Engineer: The target is a MoaF-like domain-containing protein from Bacteroidota, possibly a single domain of it. The site brings together both ends of its sequence and the neighbouring strands and loops.

The target sequence is: MTTKKEMKIIGNQFLVDFGMAKALLDIQSSNMLTFTILERDGEPVNVSEAVQIEITALRPLLSMVTWVESDGKTVSQIHDYENGIIHSNWTLPSGEFIHKTGTLKPVHT

The starting antibody Fv is: VH: EVQLVESGGGLVQPGRSLRLSCAASGFDIDDYDMNWVRQAPGKGLEWVSGISDIPGWTSYADSVQGRFTISRDNGKNSLYLQMNSLRAEDTALYFCAKRADDDSGKNALGVWGQGTMVTVSS VL: QSELTQPRSVSGSPGQSVTISCTGSSSNTGAIGDFHWYQQHPGKAPKLLISGDTNRPSGVPDRFSGSKSGNTASLTISGLQAEDEADYYCQSILILKTTLVFGTGTDVTVL

Folding the sequences together gives this model.
Amino acid sequence: MTTKKEMKIIGNQFLVDFGMAKALLDIQSSNMLTFTILERDGEPVNVSEAVQIEITALRPLLSMVTWVESDGKTVSQIHDYENGIIHSNWTLPSGEFIHKTGTLKPVHT
Amino acid sequence: EVQLVESGGGLVQPGRSLRLSCAASGFDIDDYDMNWVRQAPGKGLEWVSGISDIPGWTSYADSVQGRFTISRDNGKNSLYLQMNSLRAEDTALYFCAKRADDDSGKNALGVWGQGTMVTVSS
Amino acid sequence: QSELTQPRSVSGSPGQSVTISCTGSSSNTGAIGDFHWYQQHPGKAPKLLISGDTNRPSGVPDRFSGSKSGNTASLTISGLQAEDEADYYCQSILILKTTLVFGTGTDVTVL
């Protein structure tokens, strides 16, 4: 059962900040997300990809979001909207595993 | 019909505090981003603060950060602005504004109140 | 200073078209959201005219139109009428600050 607050997350945009990278997450539907990298290592960039996602509701305003990127990178993220925290795991095509924690803020672009 | 009615303005001395209220009707205030916008006499519009429809998220203009606090009370369907350490430059007509309903205008301010005047003067 | 710059004033005769520009500063060029436009008559609250760069809310006359090119949004009033004499503001979001910002405002005069 999706709460009223979780329904508001779909169709909205979030600024994610991992320190060395900042991205806009556009959660377009229950199965589509477009991310746009806005900064990398302090430099402006504009790299974007639309991905097919699966959203697993864990609690109100807490979700796991998973996808596979076009280059084969797999992504598993925990979105803690209530506390403004994101945990992200990437597994690269090489098998390298990367974990980052960052901030998650609504921006409504 | 959707309405926003601001109140709580007045004349106050610098360094004092004031709390503005905005009573909402015709919609549930918890469902929309809500904003305060001010306009000094004869000047342009200045965004002051916003509160997200996602709990726990507020934002502030640099000019008021640390002095003003936005909040809402869903039981009273009302938005508030607590204004501390008031300065002469805070003198303005203060509007309450509701985010527009349509998807293309999520950061647009679709409904405005008539404003409440705050004058900060010795 | 506002991070969105508009001309201080524009003028036109009845029936002409006028265009108001709104330009983001070079320091925030890559991270500004969609542009919205407001009309404000003296002593009144602002009224939303254009949202999402180009969308005209219900009840707004079709002589008002919006566009965007690069970091500059434009509001065009075609077929200028006396009641269009007012102040006009653009507004966007500074994405990396998650803060809203209004333009400097434009006084439209109908000659």

Analyst: Every structure and outcome here is computed, and none is confirmed by experiment. Numbering is sequential along each chain; binder residues are marked heavy or light, and the rest are the target's.

Engineer: Is the candidate with heavy Asp28Glu and heavy Asp53Tyr predicted to bind less well than the start?

Analyst: No, comparable binding is predicted. In CDR-H2, heavy Tyr53 gains hydrogen bonds to target Lys5, Lys8 and Asn12, but heavy Glu28 in CDR-H1 loses the salt bridge to Lys4. These may cancel. The start remains the parent sequence.

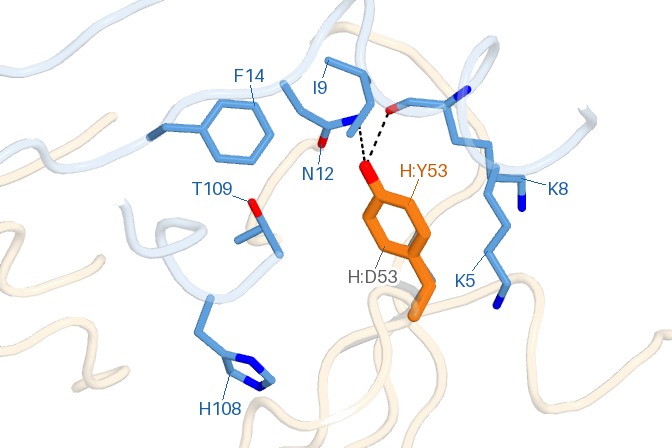
Heavy Asp53Tyr near target Lys5, Lys8 and Asn12, with the old side chain gray, the new orange and the target blue. Each close-up shows one of several predicted models, with close polar atoms joined by dashes; the discussion ignores those that don't recur across predictions.

Engineer: Is heavy Asn107His with light Thr29Ser likely to harm binding?

Analyst: Yes, it is predicted to be harmful. Heavy Asn107 in CDR-H3 hydrogen-bonds to the backbone of target Val107 and His108, whereas histidine only rests against them. Light position 29 makes no lasting contact either way, so suspicion falls on the histidine.

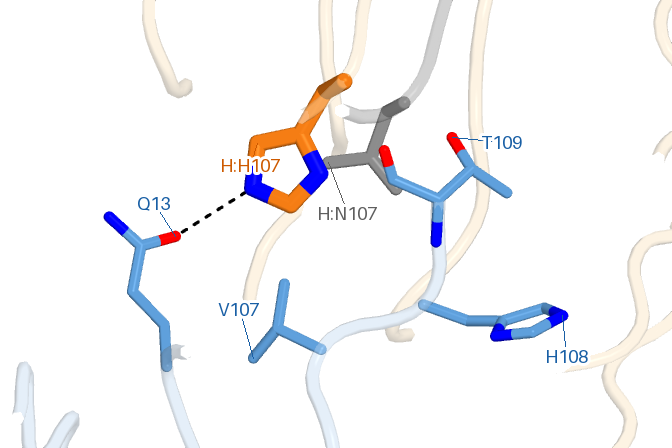
Heavy Asn107His near target Val107 and His108.

Engineer: What do heavy Asn107Asp and light Ile93Val do to affinity?

Analyst: They reduce predicted affinity. Light Val93 in CDR-L3 still meets target Val107, but heavy Asp107 loses the backbone bonds and only grazes His108. Unlike asparagine, aspartate has no side-chain hydrogen-bond donor, which may matter here.

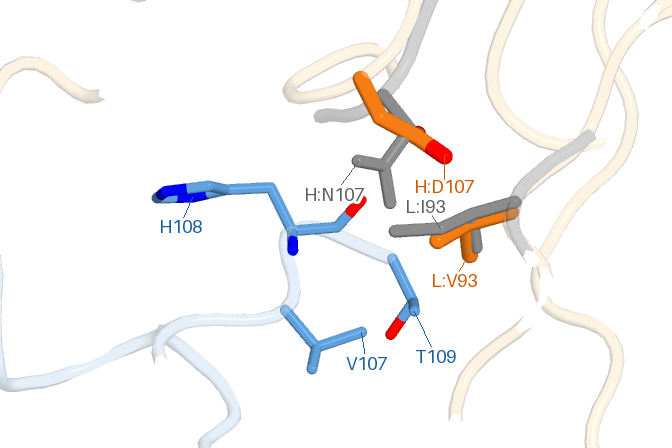
Heavy Asn107Asp and light Ile93Val near target Val107 and His108.

Engineer: Consider heavy Asp31Leu with heavy Asp33Pro. Do they raise, lower or preserve binding?

Analyst: They raise predicted binding. In CDR-H1, heavy Leu31 trades a salt bridge with target Lys4 for packing, and heavy Pro33 gives up a hydrogen bond to His108 while lying against it and Thr109. Heavy Asp53 now bonds to His108, and heavy Arg99 to Asn12. Neither mutation can take sole credit, and both enter the parent sequence.

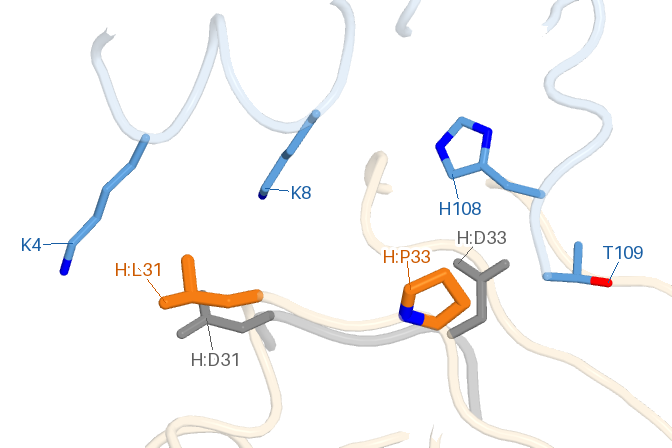
Heavy Asp31Leu and Asp33Pro near target Lys4, His108 and Thr109.

Engineer: How would heavy Pro33Gln with heavy Ser52Val change engagement with the target?

Analyst: It greatly weakens predicted engagement. Heavy Pro33 sits against target His108 and Thr109, which heavy Ser52 also skims. Larger side chains might crowd this spot, but no reliable bound arrangement emerges to show it.

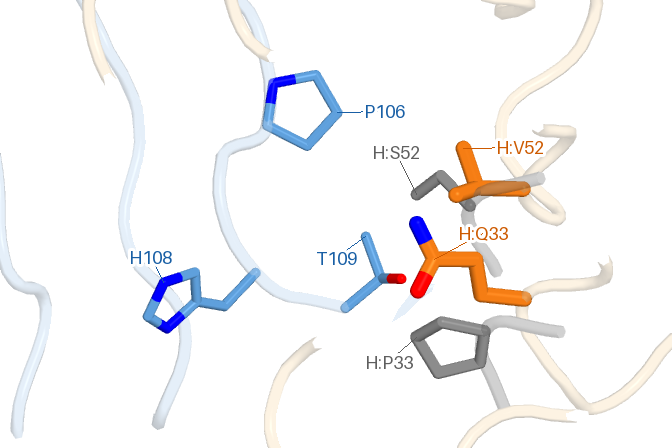
Heavy Pro33Gln and Ser52Val near target Pro106, His108 and Thr109.

Engineer: Is weaker binding expected from heavy Pro33Gln with light Thr98Glu?

Analyst: Yes, far weaker binding is expected. The candidate replaces both the proline and light Thr98, which hydrogen-bonds to target Lys105 and touches Val107. Its placement is again too uncertain to read contacts. The recurring glutamine is suspect, though never isolated.

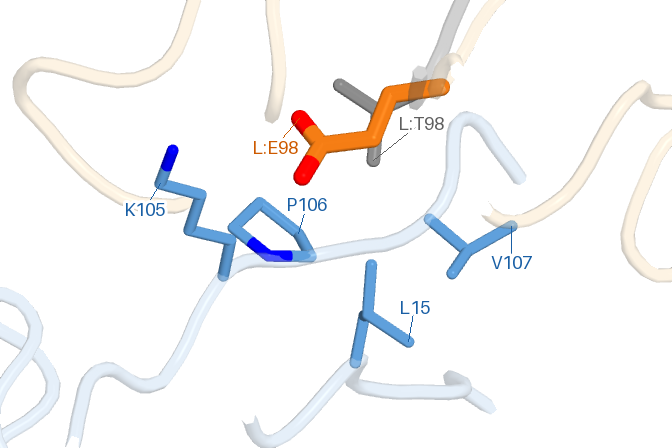
Light Thr98Glu near target Leu15, Lys105 and Val107.

Engineer: Is heavy Asp53Ser with heavy Trp57Pro likely to be harmful?

Analyst: Yes, harm is predicted. Heavy Trp57 in CDR-H2 bonds to the backbone of target Tyr81 and covers Gly84, Lys105 and Pro106; the much smaller proline reaches only Pro106. Heavy Ser53 loses the hydrogen bonds to Lys8 and His108. Either loss could be responsible.

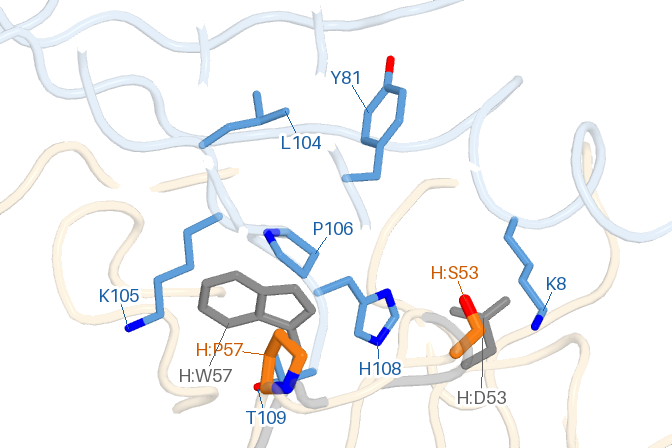
Heavy Asp53Ser and Trp57Pro near target Lys8, Tyr81 and Pro106.

Engineer: What do heavy Asn107His and light Ile95Val do to affinity?

Analyst: They reduce modelled affinity. Light Val95, being shorter, loosens the contact with target Leu24. Heavy His107 gains a hydrogen bond to Gln13 and leans on Val107 and His108, which asparagine only brushes in this parent sequence, so the contacts show no clear fault there.

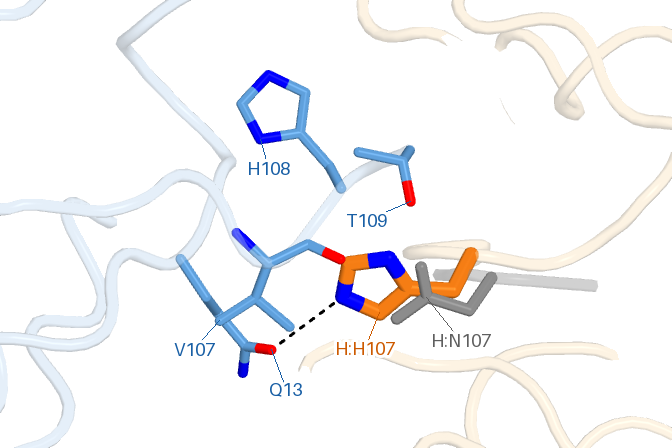
Heavy Asn107His near target Gln13, Val107 and His108.

Engineer: Consider heavy Pro55Ala with light Thr98Ile. Is binding raised, lowered or preserved?

Analyst: Predicted binding is raised. Light Ile98 in CDR-L3 gives up the hydrogen bond to target Lys105 but nestles against Leu15, Lys105 and Val107, a largely nonpolar patch that plausibly suits it. Heavy Ala55 meets Glu82 where proline met Leu61, and heavy Asp53 gains a salt bridge to Lys8. The gain belongs to the pair, and both join the parent sequence.

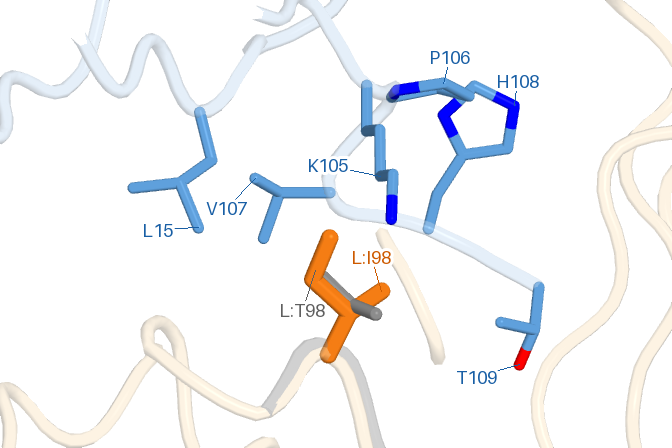
Light Thr98Ile near target Leu15, Lys105 and Val107.

Engineer: How would heavy Leu31Asp with light Ile93Val change engagement?

Analyst: Predicted engagement is about unchanged. Heavy Asp31 regains its salt bridge to target Lys4 while heavy Asp53 loses its own to Lys8, perhaps an even trade. Light Val93 keeps the Val107 contact. The parent sequence stays.

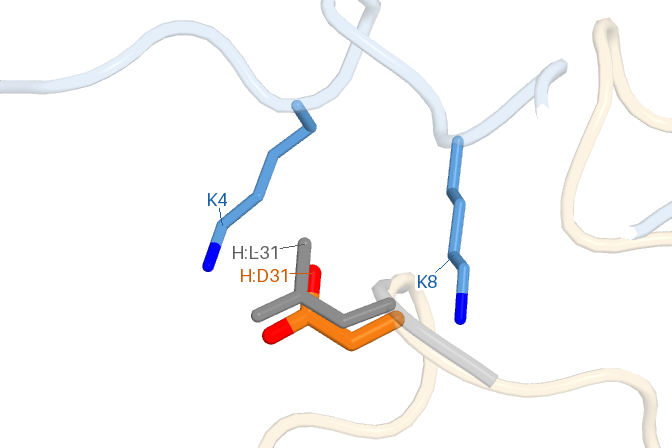
Heavy Leu31Asp near target Lys4 and Lys8.

Engineer: Is the candidate with heavy Leu31Asp and heavy Asn107His expected to bind less well than the parent sequence?

Analyst: Yes, weaker binding is predicted. Heavy Asp31 and heavy Asp28 form salt bridges with target Lys4, but heavy His107 lacks asparagine's bond to the Thr109 backbone. Since the previous candidate tolerates the aspartate, histidine is the likelier cause.

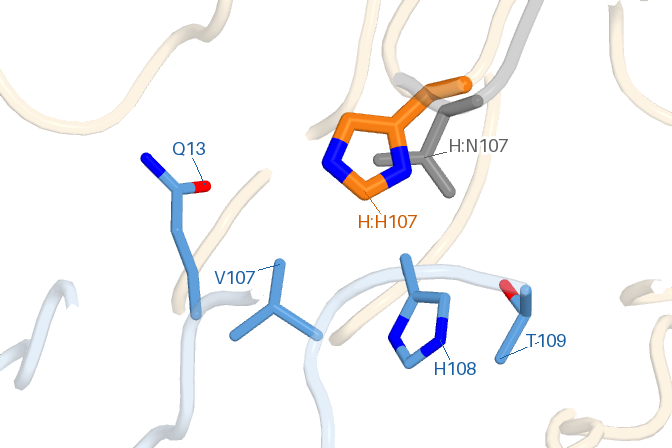
Heavy Asn107His near target Val107, His108 and Thr109.

Engineer: Is heavy Pro33Asp with heavy Asn107His likely to hurt binding?

Analyst: Yes, that is the prediction. Heavy Asp33 keeps proline's contacts and adds a hydrogen bond to target His108. Heavy His107 bonds to the backbone at Val107 instead of Thr109, apparently a poor substitute.

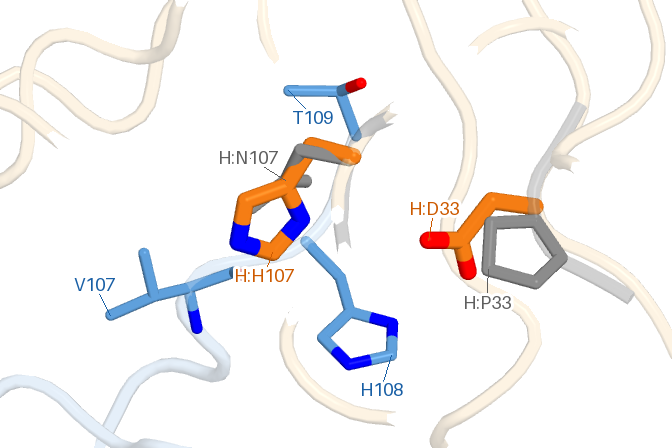
Heavy Pro33Asp and Asn107His near target Val107, His108 and Thr109.

Engineer: What do heavy Leu31Asp and heavy Pro33Asp together do to affinity?

Analyst: They leave predicted affinity about the same, and the parent sequence stays. The aspartates restore the salt bridge to target Lys4 and the hydrogen bond to His108, while heavy Asp53 loses its His108 bond. Undoing an earlier gain thus costs little, suggesting that its benefit depends on the surrounding sequence.

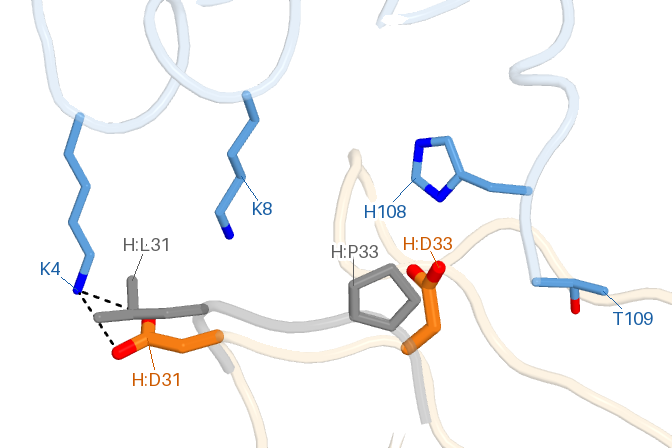
Heavy Leu31Asp and Pro33Asp near target Lys4 and His108.

Engineer: Consider heavy Asn107His with light Asp53Asn. Do they raise, lower or preserve binding?

Analyst: They lower computed binding. Light position 53 in CDR-L2 has no stable contact before or after. Heavy His107 bonds to target Gln13 and the Val107 backbone, but the Thr109 bond disappears, as does heavy Asp53's salt bridge to Lys8. Every candidate with this histidine fares worse, which suggests the ring fits poorly.

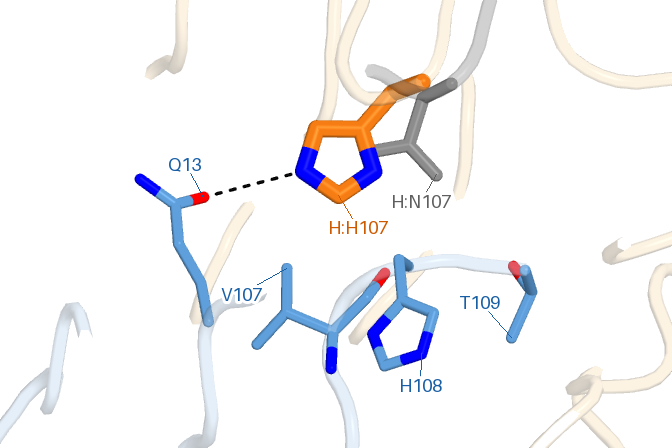
Heavy Asn107His near target Gln13, Val107 and Thr109.

Engineer: How would heavy Asn35Met with light Ile98Gln change engagement?

Analyst: It sharply weakens predicted engagement. Heavy Met35 loses asparagine's hydrogen bond to the target Thr109 backbone, and heavy Asn107 lets go there too. Light Gln98 bonds to the Pro106 backbone but leaves Val107. Both may loosen the hold on the target's tail.

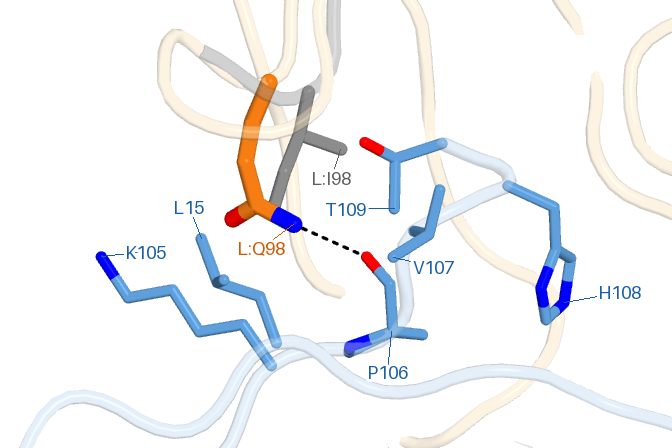
Light Ile98Gln near target Leu15, Pro106 and Val107.

Engineer: Is weaker binding predicted for heavy Ser52Arg with heavy Ile54Leu?

Analyst: Yes, much weaker binding is predicted. Heavy Arg52 bonds to the target Pro106 backbone, where serine bonded to His108. Heavy Leu54 keeps Phe14 but shifts from Lys8, Ile9 and His108 to Leu61 and Tyr81. Heavy Asp53 loses its salt bridge and His108 bond, so the added bulk or altered branching may displace the loop.

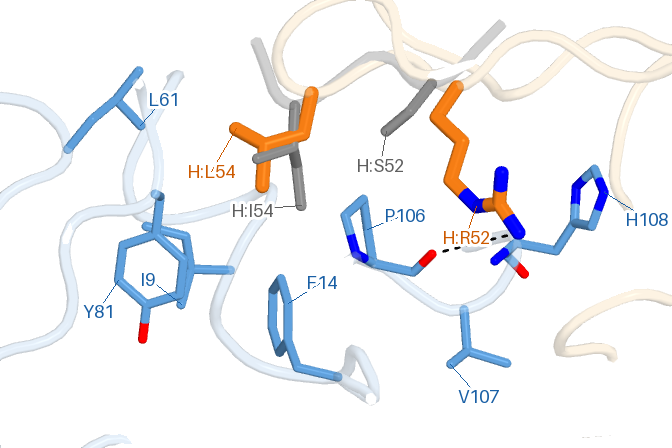
Heavy Ser52Arg and Ile54Leu near target Phe14, Pro106 and His108.

Engineer: Which design is best overall?

Analyst: The one carrying heavy Asp31Leu, Asp33Pro and Pro55Ala with light Thr98Ile. It is predicted to bind better than the start, with a confidently modelled interface.

Its sequence is: VH: EVQLVESGGGLVQPGRSLRLSCAASGFDIDLYPMNWVRQAPGKGLEWVSGISDIAGWTSYADSVQGRFTISRDNGKNSLYLQMNSLRAEDTALYFCAKRADDDSGKNALGVWGQGTMVTVSS VL: QSELTQPRSVSGSPGQSVTISCTGSSSNTGAIGDFHWYQQHPGKAPKLLISGDTNRPSGVPDRFSGSKSGNTASLTISGLQAEDEADYYCQSILILKITLVFGTGTDVTVL

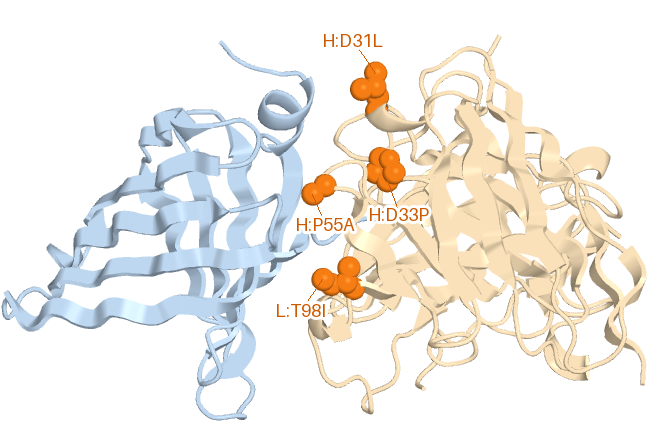
The final complex, with the target pale blue, the binder pale orange and side chains that differ from the start as orange spheres.

Engineer: What does this target want from a binder?

Analyst: The predictions favor compact side chains around its tail: asparagines at heavy 35 and 107 for the Thr109 backbone, heavy Ser52 for His108, and heavy Asp53 linking His108 and Lys8. Around these they favor nonpolar packing, with heavy Ile54 on Ile9 and Phe14, heavy Trp57 over Gly84 and Pro106, light Ile95 on Leu24, and light Ile98 on Leu15 and Val107, accompanied by heavy Ala55. Heavy 31 accepts leucine or aspartate, and heavy 33 proline or aspartate.

They disfavor histidine or aspartate at heavy 107 and the pair that removes heavy Trp57 and Asp53. The largest predicted losses accompany heavy Gln33, heavy Met35 with light Gln98, and larger residues at heavy 52. Because the mutations come in pairs, each single-position preference remains an inference.